Notes on a Minibinder for a Pentacotripeptide-Repeat Surface

The target was the pentacotripeptide-repeat region of a PRORP domain-containing protein from Asparagus officinalis. Repeat proteins of this family are built from stacked helices and typically bind RNA. The binder was a 93-residue minibinder with three helices and two short strands.

Target sequence: MFPIIKICLGCYPTNYTLGSVLSACSSLCEIDFGKQIHGYLVKYGLELDTSIGNSLCGLYSKCGRLKLAAKAFQRIEDKNVISWTTIVLACGDNGNAELGLRMFADMLVENVQPNEFTLTSAMSLCCVAPDLCLGKQVYS
Starting binder sequence: SLSKEEKAERIKKLIKILEKKGVPFIKIDLEKGKFTFGSKDKEKAEKLGTIVLTLLVIDAMIDFMKKSKKPYAKEKLKILKKLKKKYEKELKN

Backbone model:
Amino acid sequence: MFPIIKICLGCYPTNYTLGSVLSACSSLCEIDFGKQIHGYLVKYGLELDTSIGNSLCGLYSKCGRLKLAAKAFQRIEDKNVISWTTIVLACGDNGNAELGLRMFADMLVENVQPNEFTLTSAMSLCCVAPDLCLGKQVYS
Amino acid sequence: SLSKEEKAERIKKLIKILEKKGVPFIKIDLEKGKFTFGSKDKEKAEKLGTIVLTLLVIDAMIDFMKKSKKPYAKEKLKILKKLKKKYEKELKN
């Protein structure tokens, strides 16, 4: 696996191709290989790209590395709704509701409109906090 | 911290505003991560529904920060209250 991926990366991979490789690493939880790809991306400044940065954030979140996911998120030059949703979900998936809600507040401060995935994630984080789950009451 | 009854009253108040603006219901499926808004005007319903749901999250975050002993809680409360006023204004427009 590694030699084939290194050859592809050396053969001028696109940002889309690198995103796909990072997604595969996430599915397999190949953290060591993911870190090698991350080092390559930093060397060439590619970690600033929105699509690649979102994939890095997803990789580290899936592998239980929330601090690395947050660092990858911070490096993204132009954060979009997917970037913000990814880090909010990462916080929930990694058991840090407080950070997830702070990230959601920062998203609102930046005037990035939440989508339904962002909002459902934030509502779930409110349920993990000691407060009443607001989303379930709306269904009642 | 607010009681279950106080949180339910907040939700009912916001849903009543949606009803007055032509969005009579919101269905939320947290397990599927989906919203369904009742309205003939889907775009208007999604906008107003999103504003209301954002306000519910902001209120929950305010309640959480009021209980926090963390040194940043006071600053975050100020930001959240400002955001609440912003989204309340958008809901009235």
């Amino acid at each position: 696996m590694f030699p084939i991926i290194k050859i592809c990366l050396g053969c001028y991979p696109t940002n889309y191709t690198l995103g796909s490789v990072l997604s595969a690493c996430s599915s397999l939880c190949e953290i060591d290989f993911g870190k090698q790809i991350h080092g390559y991306l930093v060397k060439y400044g590619l970690e600033l790209d929105t699509s690649i940065g979102n994939s890095l954030c997803g990789l580290y979140s899936k592998c239980g590395r929330l601090k690395l996911a947050a660092k990858a998120f911070q490096r993204i030059e132009d954060k979009n709704v997917i970037s913000w949703t990814t880090i909010v979900l990462a916080c929930g998936d990694n058991g840090n509701a407080e950070l997830g809600l702070r990230m959601f507040a920062d998203m609102l401060v930046e005037n990035v409109q939440p989508n339904e995935f962002t909002l459902t994630s934030a509502m779930s984080l409110c349920c993990v906090a000691p407060d009443l789950c607001l989303g379930k009451q709306v269904y009642s | 911290s607010l009681s279950k009854e106080e949180k339910a009253e907040r939700i009912k108040k916001l849903i009543k505003i949606l009803e007055k603006k032509g969005v009579p219901f919101i269905k939320i499926d947290l397990e599927k991560g989906k919203f369904t808004f009742g309205s003939k005007d889907k775009e208007k319903a999604e906008k107003l529904g999103t504003i209301v749901l954002t306000l519910l999250v902001i209120d929950a975050m305010i309640d959480f920060m009021k209980k926090s002993k963390k040194p940043y809680a006071k600053e975050k409360l100020k930001i959240l209250k400002k955001l609440k006023k912003k989204y309340e204004k958008e809901l009235k427009n």

The site posed a mixed chemical problem. Its middle was greasy, with the target's L101, F104, L108, L119, A122 and M123 on helices and L132 and L134 on strands. Around these lay charged residues of both signs: E98, D106 and E116 were acidic, R102 basic. A binder therefore had to bury nonpolar surface while answering charges nearby. In the starting design, helix 2 of the binder covered much of the greasy patch, helix 3 reached the charged residues, and the strands lay along the target's outer edge. Every structure and every outcome below was computed; nothing was measured in a laboratory. At each step, the replacements were made in the parent sequence, meaning the best design so far.

Step 1. The replacement was K to R at position 76, on the binder's helix 3. The new design outperformed the parent sequence in silico and became the next parent. K76 had formed a salt bridge with the target's D106. R76 kept it and added a hydrogen bond to the backbone of the target's R102, despite sitting near that residue's like charge. A few packing contacts elsewhere were lost. Arginine's larger capacity for hydrogen bonding probably suited this spot.

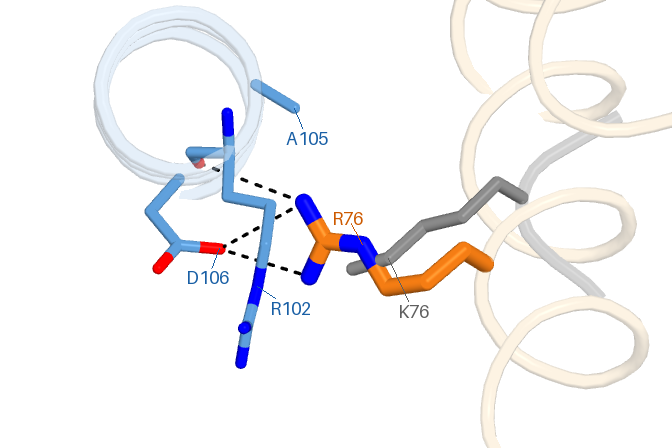
K to R at position 76, with the old side chain in gray, the new one in orange and the target's R102, A105 and D106 in blue. Each close-up shows one of several predicted models, with close polar atoms joined by dashes; the discussion ignores those that don't recur across predictions.

Step 2. Two replacements were made together: T to Q at position 50, on helix 2, and Y to L at position 87, on helix 3. Predicted binding was far weaker, and the parent sequence stayed. T50 had lightly touched the target's Q113, P114 and L119, while Y87 had packed against L108. The variant could not be placed reliably on the target, so its new contacts cannot be read. Losing an aromatic ring beside L108 may have hurt, but the pair cannot be separated here.

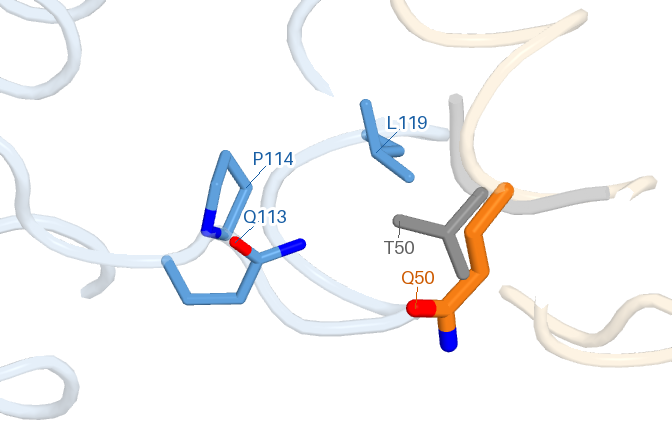
T to Q at position 50, near the target's Q113, P114 and L119.

Step 3. Here K to R at position 27, on strand 1, was combined with Y to I at position 87. The pair underperformed the parent sequence in silico by a wide margin and was dropped. K27 had only brushed the target's K136 and Y139, whereas Y87 packed on L108. Again the model gave no dependable placement. Isoleucine is nonpolar but lacks the tyrosine's ring, a possible part of the loss.

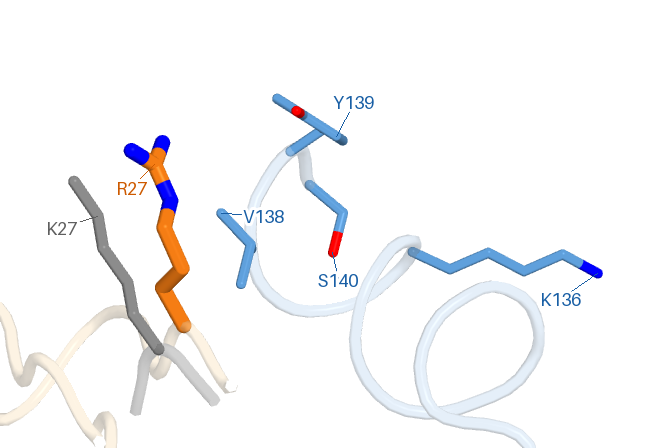
K to R at position 27, near the target's K136, V138, Y139 and S140.

Step 4. The replacements were K to D at position 7, on helix 1, and L to E at position 53, on helix 2. Predicted binding was weaker, so the parent sequence was kept. K7 had made slight contact with the target's D131, and L53 had packed on L119. The variant's position on the target was uncertain. Both changes looked unfavorable on simple grounds: one set an acid near an acid, the other a charge against a leucine. Which mattered more is unknown.

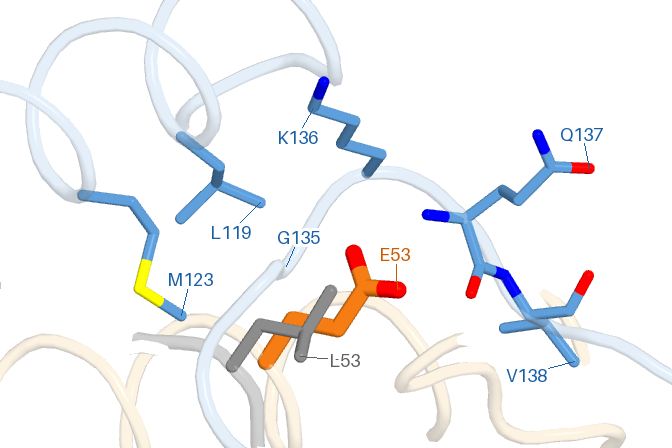
L to E at position 53, near the target's L119, M123, G135, K136, Q137 and V138.

Step 5. F to Y at position 37, on strand 2, was made along with T to I at position 50. The double variant outperformed the parent sequence in silico and replaced it. F37 had made no lasting contact; Y37 formed a hydrogen bond with the target's E116. I50 packed on Q113 and L119, where T50 had only grazed the surface. The binder's E46 now sat close to E116, a like charge. A polar group facing an acid and a greasier side chain facing L119 both fit the result, though neither can claim it alone.

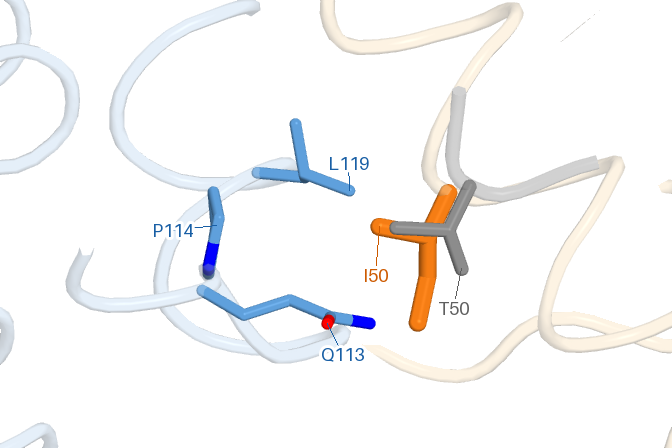
T to I at position 50, near the target's Q113, P114 and L119.

Step 6. Two helix 2 residues changed: V to T at position 57 and A to P at position 60. Predicted binding was far weaker, and the parent sequence remained. V57 had packed on the target's F104, A122 and M123, and A60 on C126. No trustworthy arrangement of the variant emerged. Proline tends to disrupt the middle of a helix, and threonine is more polar than valine, so either change could have contributed.

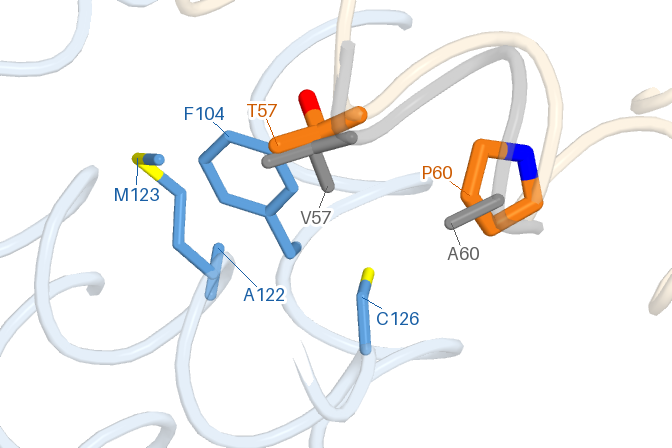
V to T at position 57 and A to P at position 60, near the target's F104, A122, M123 and C126.

Step 7. A single replacement, F to Q at position 25 on strand 1, was tested. It underperformed the parent sequence heavily in silico and was not carried forward. F25 had touched the target's L134 and G135 only lightly, and Q25 held no lasting contact. The whole binder also shifted, and Y37 lost its hydrogen bond to E116. So small a direct contact does not explain so large a loss; perhaps the nonpolar ring helped hold the binder's own shape.

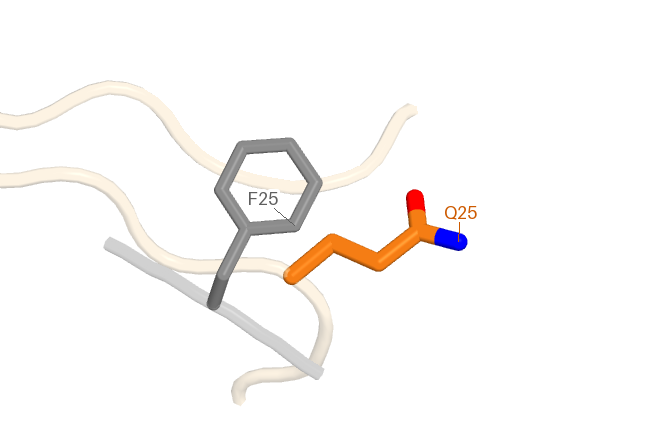
F to Q at position 25, with the old binder laid onto the new pose and no target residue close enough to be drawn.

Step 8. K to R at position 27 was now made alone. Predicted binding was about the same, and the parent sequence stayed in place. K27 had packed on the target's C133; R27 lightly met Q137 and Y139 instead. F35 lost its packing on T120. Since both side chains are long and positively charged, an even result is reasonable.

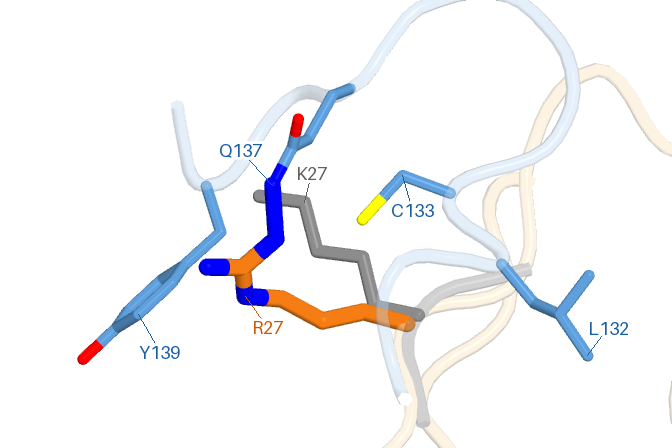
K to R at position 27, near the target's L132, C133, Q137 and Y139.

Step 9. The replacement was I to R at position 15, on helix 1. It performed on a par with the parent sequence in silico, which was retained. I15 had packed on the target's L134 and Y139, and R15 kept no stable contact. The lost contacts would suggest a penalty, yet none was predicted, so the contacts leave this result unexplained.

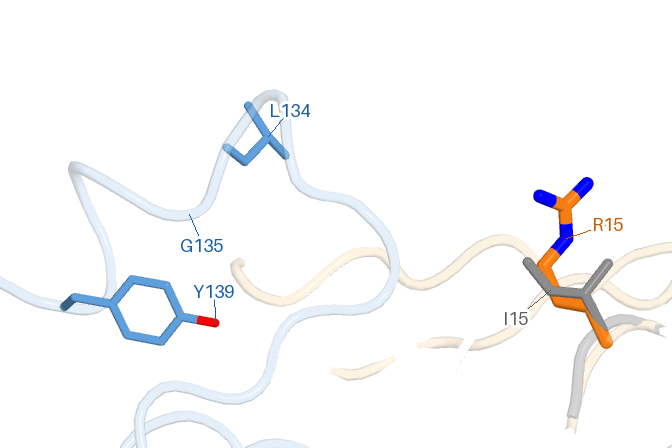
I to R at position 15, near the target's L134, G135 and Y139.

Step 10. M to W at position 61 and F to D at position 64, both on helix 2, were introduced together. Predicted binding was weaker, and the parent sequence was kept. M61 had packed on the target's L101 and F104. W61 still packed on L101, and also on R102 and A105, but no longer on F104. F64 had just reached E98; D64 did not, while the binder's K70 packed there. An acid placed near the target's acidic E98 may have been unwelcome, but the pair was never split.

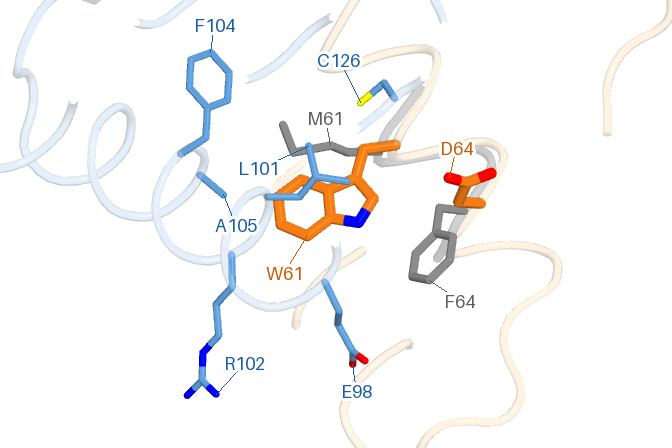
M to W at position 61 and F to D at position 64, near the target's E98, L101, R102, F104, A105 and C126.

Step 11. F to H at position 25 came with K to R at position 32, in a loop. The pair underperformed the parent sequence in silico and was set aside. F25's light contact with the target's L134 and G135 disappeared, and position 32 had no lasting contact before or after. The binder shifted, and V57 lost its packing on M123. Histidine is more polar than phenylalanine, which may have mattered, though the second change clouds the reading.

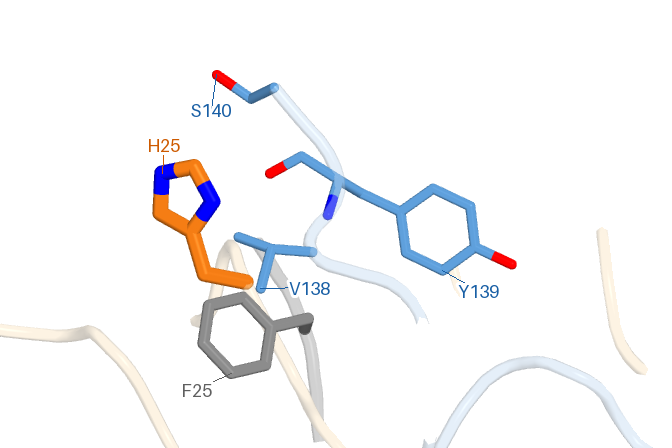
F to H at position 25, with the old binder laid onto the new pose, near the target's V138, Y139 and S140.

Step 12. E to R at position 19, on helix 1, was paired with F to Y at position 25. Predicted binding was essentially unchanged, and the parent sequence stayed. E19's faint contact with the target's Y139 vanished. Y25 packed on G135, where F25 had only skimmed L134 and G135. Tyrosine keeps a large ring, which may be why this pair was tolerated.

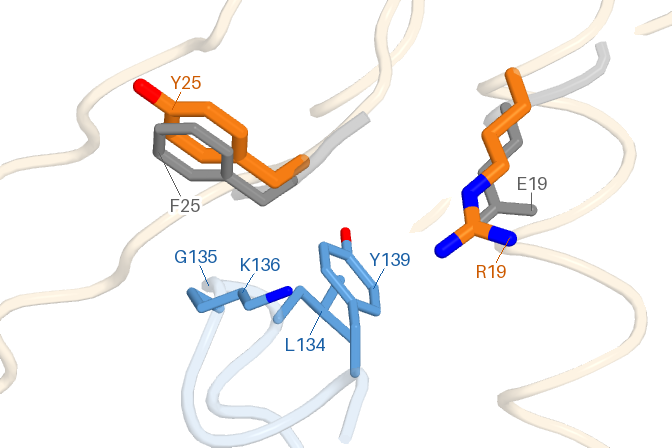
F to Y at position 25 and E to R at position 19, near the target's L134, G135, K136 and Y139.

Step 13. Y to I at position 87 was tested by itself. It underperformed the parent sequence in silico, so the tyrosine stayed. Y87 had packed on the target's L108; I87 made no lasting contact. F35 also lost its packing on T120. The aromatic ring was probably better sized to reach L108 than the smaller isoleucine.

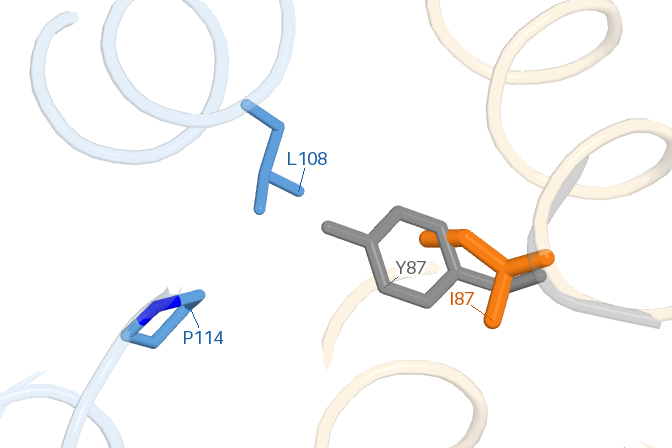
Y to I at position 87, near the target's L108 and P114.

Step 14. The replacements were Y to R at position 37, on strand 2, and L to F at position 56, on helix 2. Predicted binding was far weaker, and the parent sequence was retained. Y37 had held its hydrogen bond to the target's E116, and L56 had lightly touched L132. The variant had no reliable placement. A positive charge might have been expected to suit E116, so charge alone does not account for this loss, and the two changes remain entangled.

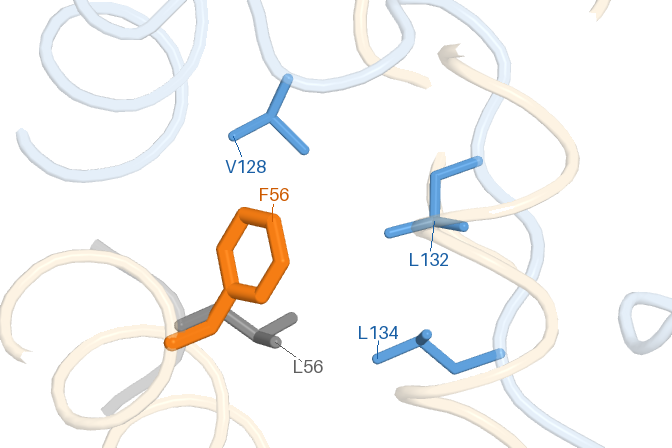
L to F at position 56, with the variant laid onto the earlier design's pose, near the target's V128, L132 and L134.

Step 15. E to R at position 46, on helix 2, was the only replacement. It outperformed the parent sequence in silico and became the new parent. E46 had sat close to the target's E116, acid beside acid. R46 packed on E116 and formed a salt bridge with it, while F35 lost packing on L119 and T120. Turning a repulsion into an attraction is the likely reason.

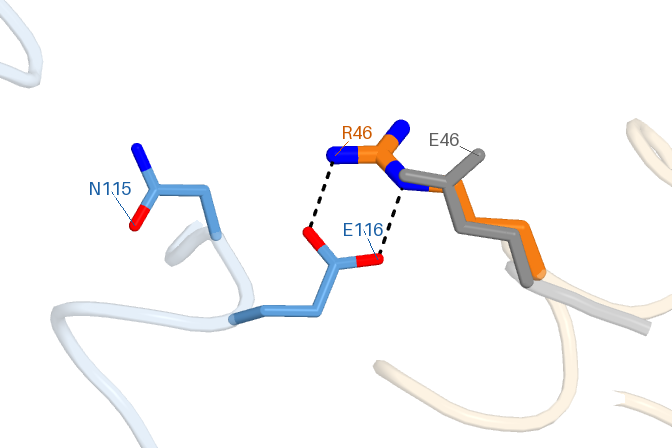
E to R at position 46, near the target's N115 and E116.

Step 16. K to R at position 27 was combined with L to Y at position 80, on helix 3. Predicted binding was stronger, and the pair was carried forward. Neither K27 nor R27 held a lasting contact in this setting. L80 had only brushed the target's A105, whereas Y80 packed on it. The same change at position 27 had been neutral alone in an earlier parent, which hints that the larger side chain at position 80 mattered, without proving it.

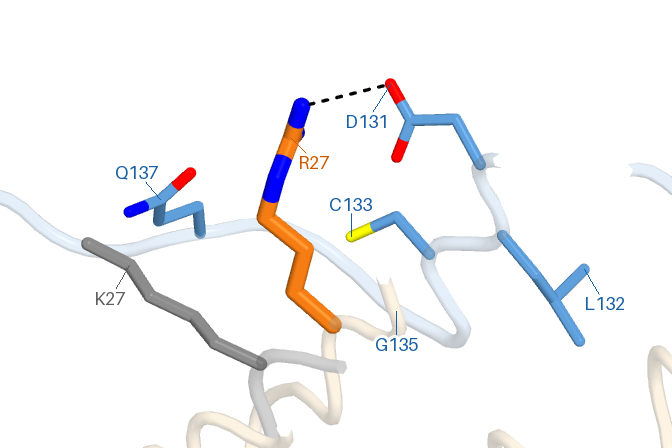
K to R at position 27, near the target's D131, L132, C133, G135 and Q137.

Step 17. R to I at position 46 was made with Y to F at position 72, on helix 3. The pair underperformed the parent sequence in silico by a large margin and was rejected. I46 still packed on the target's E116 but lost the salt bridge; F72 lost the hydrogen bond Y72 had made to E98. The binder shifted, bringing helix 1 contacts with M123, C127 and P130 while helix 2 lost packing on A122 and C126. Both changes removed polar partners for acids, a plausible shared cause.

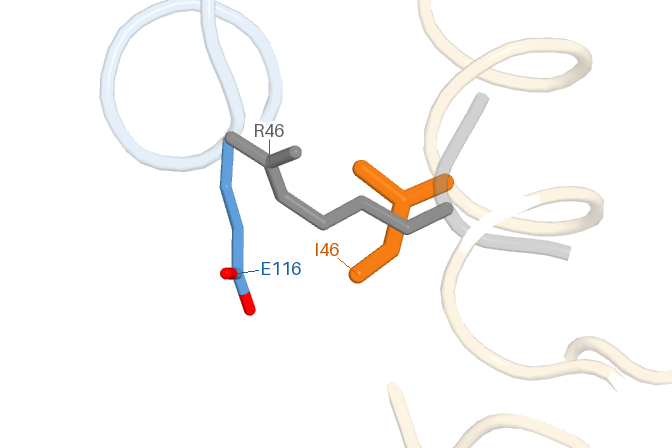
R to I at position 46, with the old binder laid onto the new pose, near the target's E116.

The best design overall was the parent sequence left standing after step 17. It carried R27, Y37, R46, I50, R76 and Y80, and its predicted binding was far stronger than that of the starting design.

Final binder sequence: SLSKEEKAERIKKLIKILEKKGVPFIRIDLEKGKFTYGSKDKEKARKLGIIVLTLLVIDAMIDFMKKSKKPYAKERLKIYKKLKKKYEKELKN

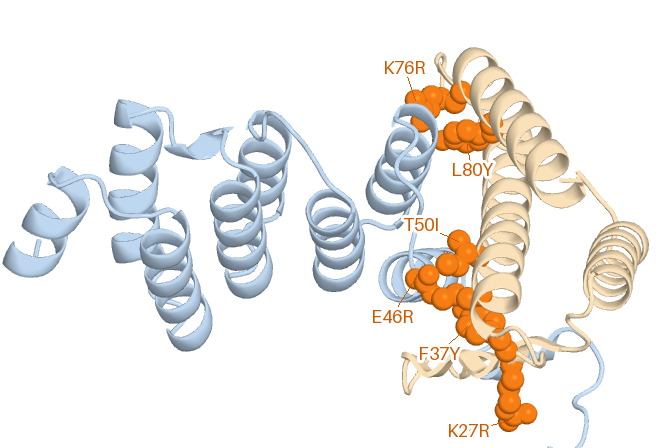
The whole final complex, with the target in pale blue, the binder in pale orange and the side chains that differ from the start as orange spheres.

What does this target want from a binder? The predictions favor a nonpolar face on helix 2: I50 and L53 against the target's L119, T54 and I58 against L108, V57 against F104 and A122, A60 against C126, and M61 against L101, F104 and A105. Polar, charged or helix-breaking replacements there came only in losing pairs, so caution is advised, not a firm rule for each position.

Around that face, the predictions favor matched polar partners. Arginine at position 46 suits E116, and arginine at position 76 suits D106. Tyrosines at positions 37 and 72 offer hydrogen bonds to E116 and E98, though their separate worth was not isolated. On helix 3, Y87 should stay aromatic to cover L108, since isoleucine was worse even alone, and a tyrosine at position 80 appears helpful beside A105.

Position 25 seems to need a large, mostly nonpolar ring despite its slight contact: glutamine was costly, and tyrosine was tolerated. Positions 15 and 27 look more forgiving. The main things to avoid are acids facing the target's acids and the loss of rings or greasy side chains over its nonpolar patch.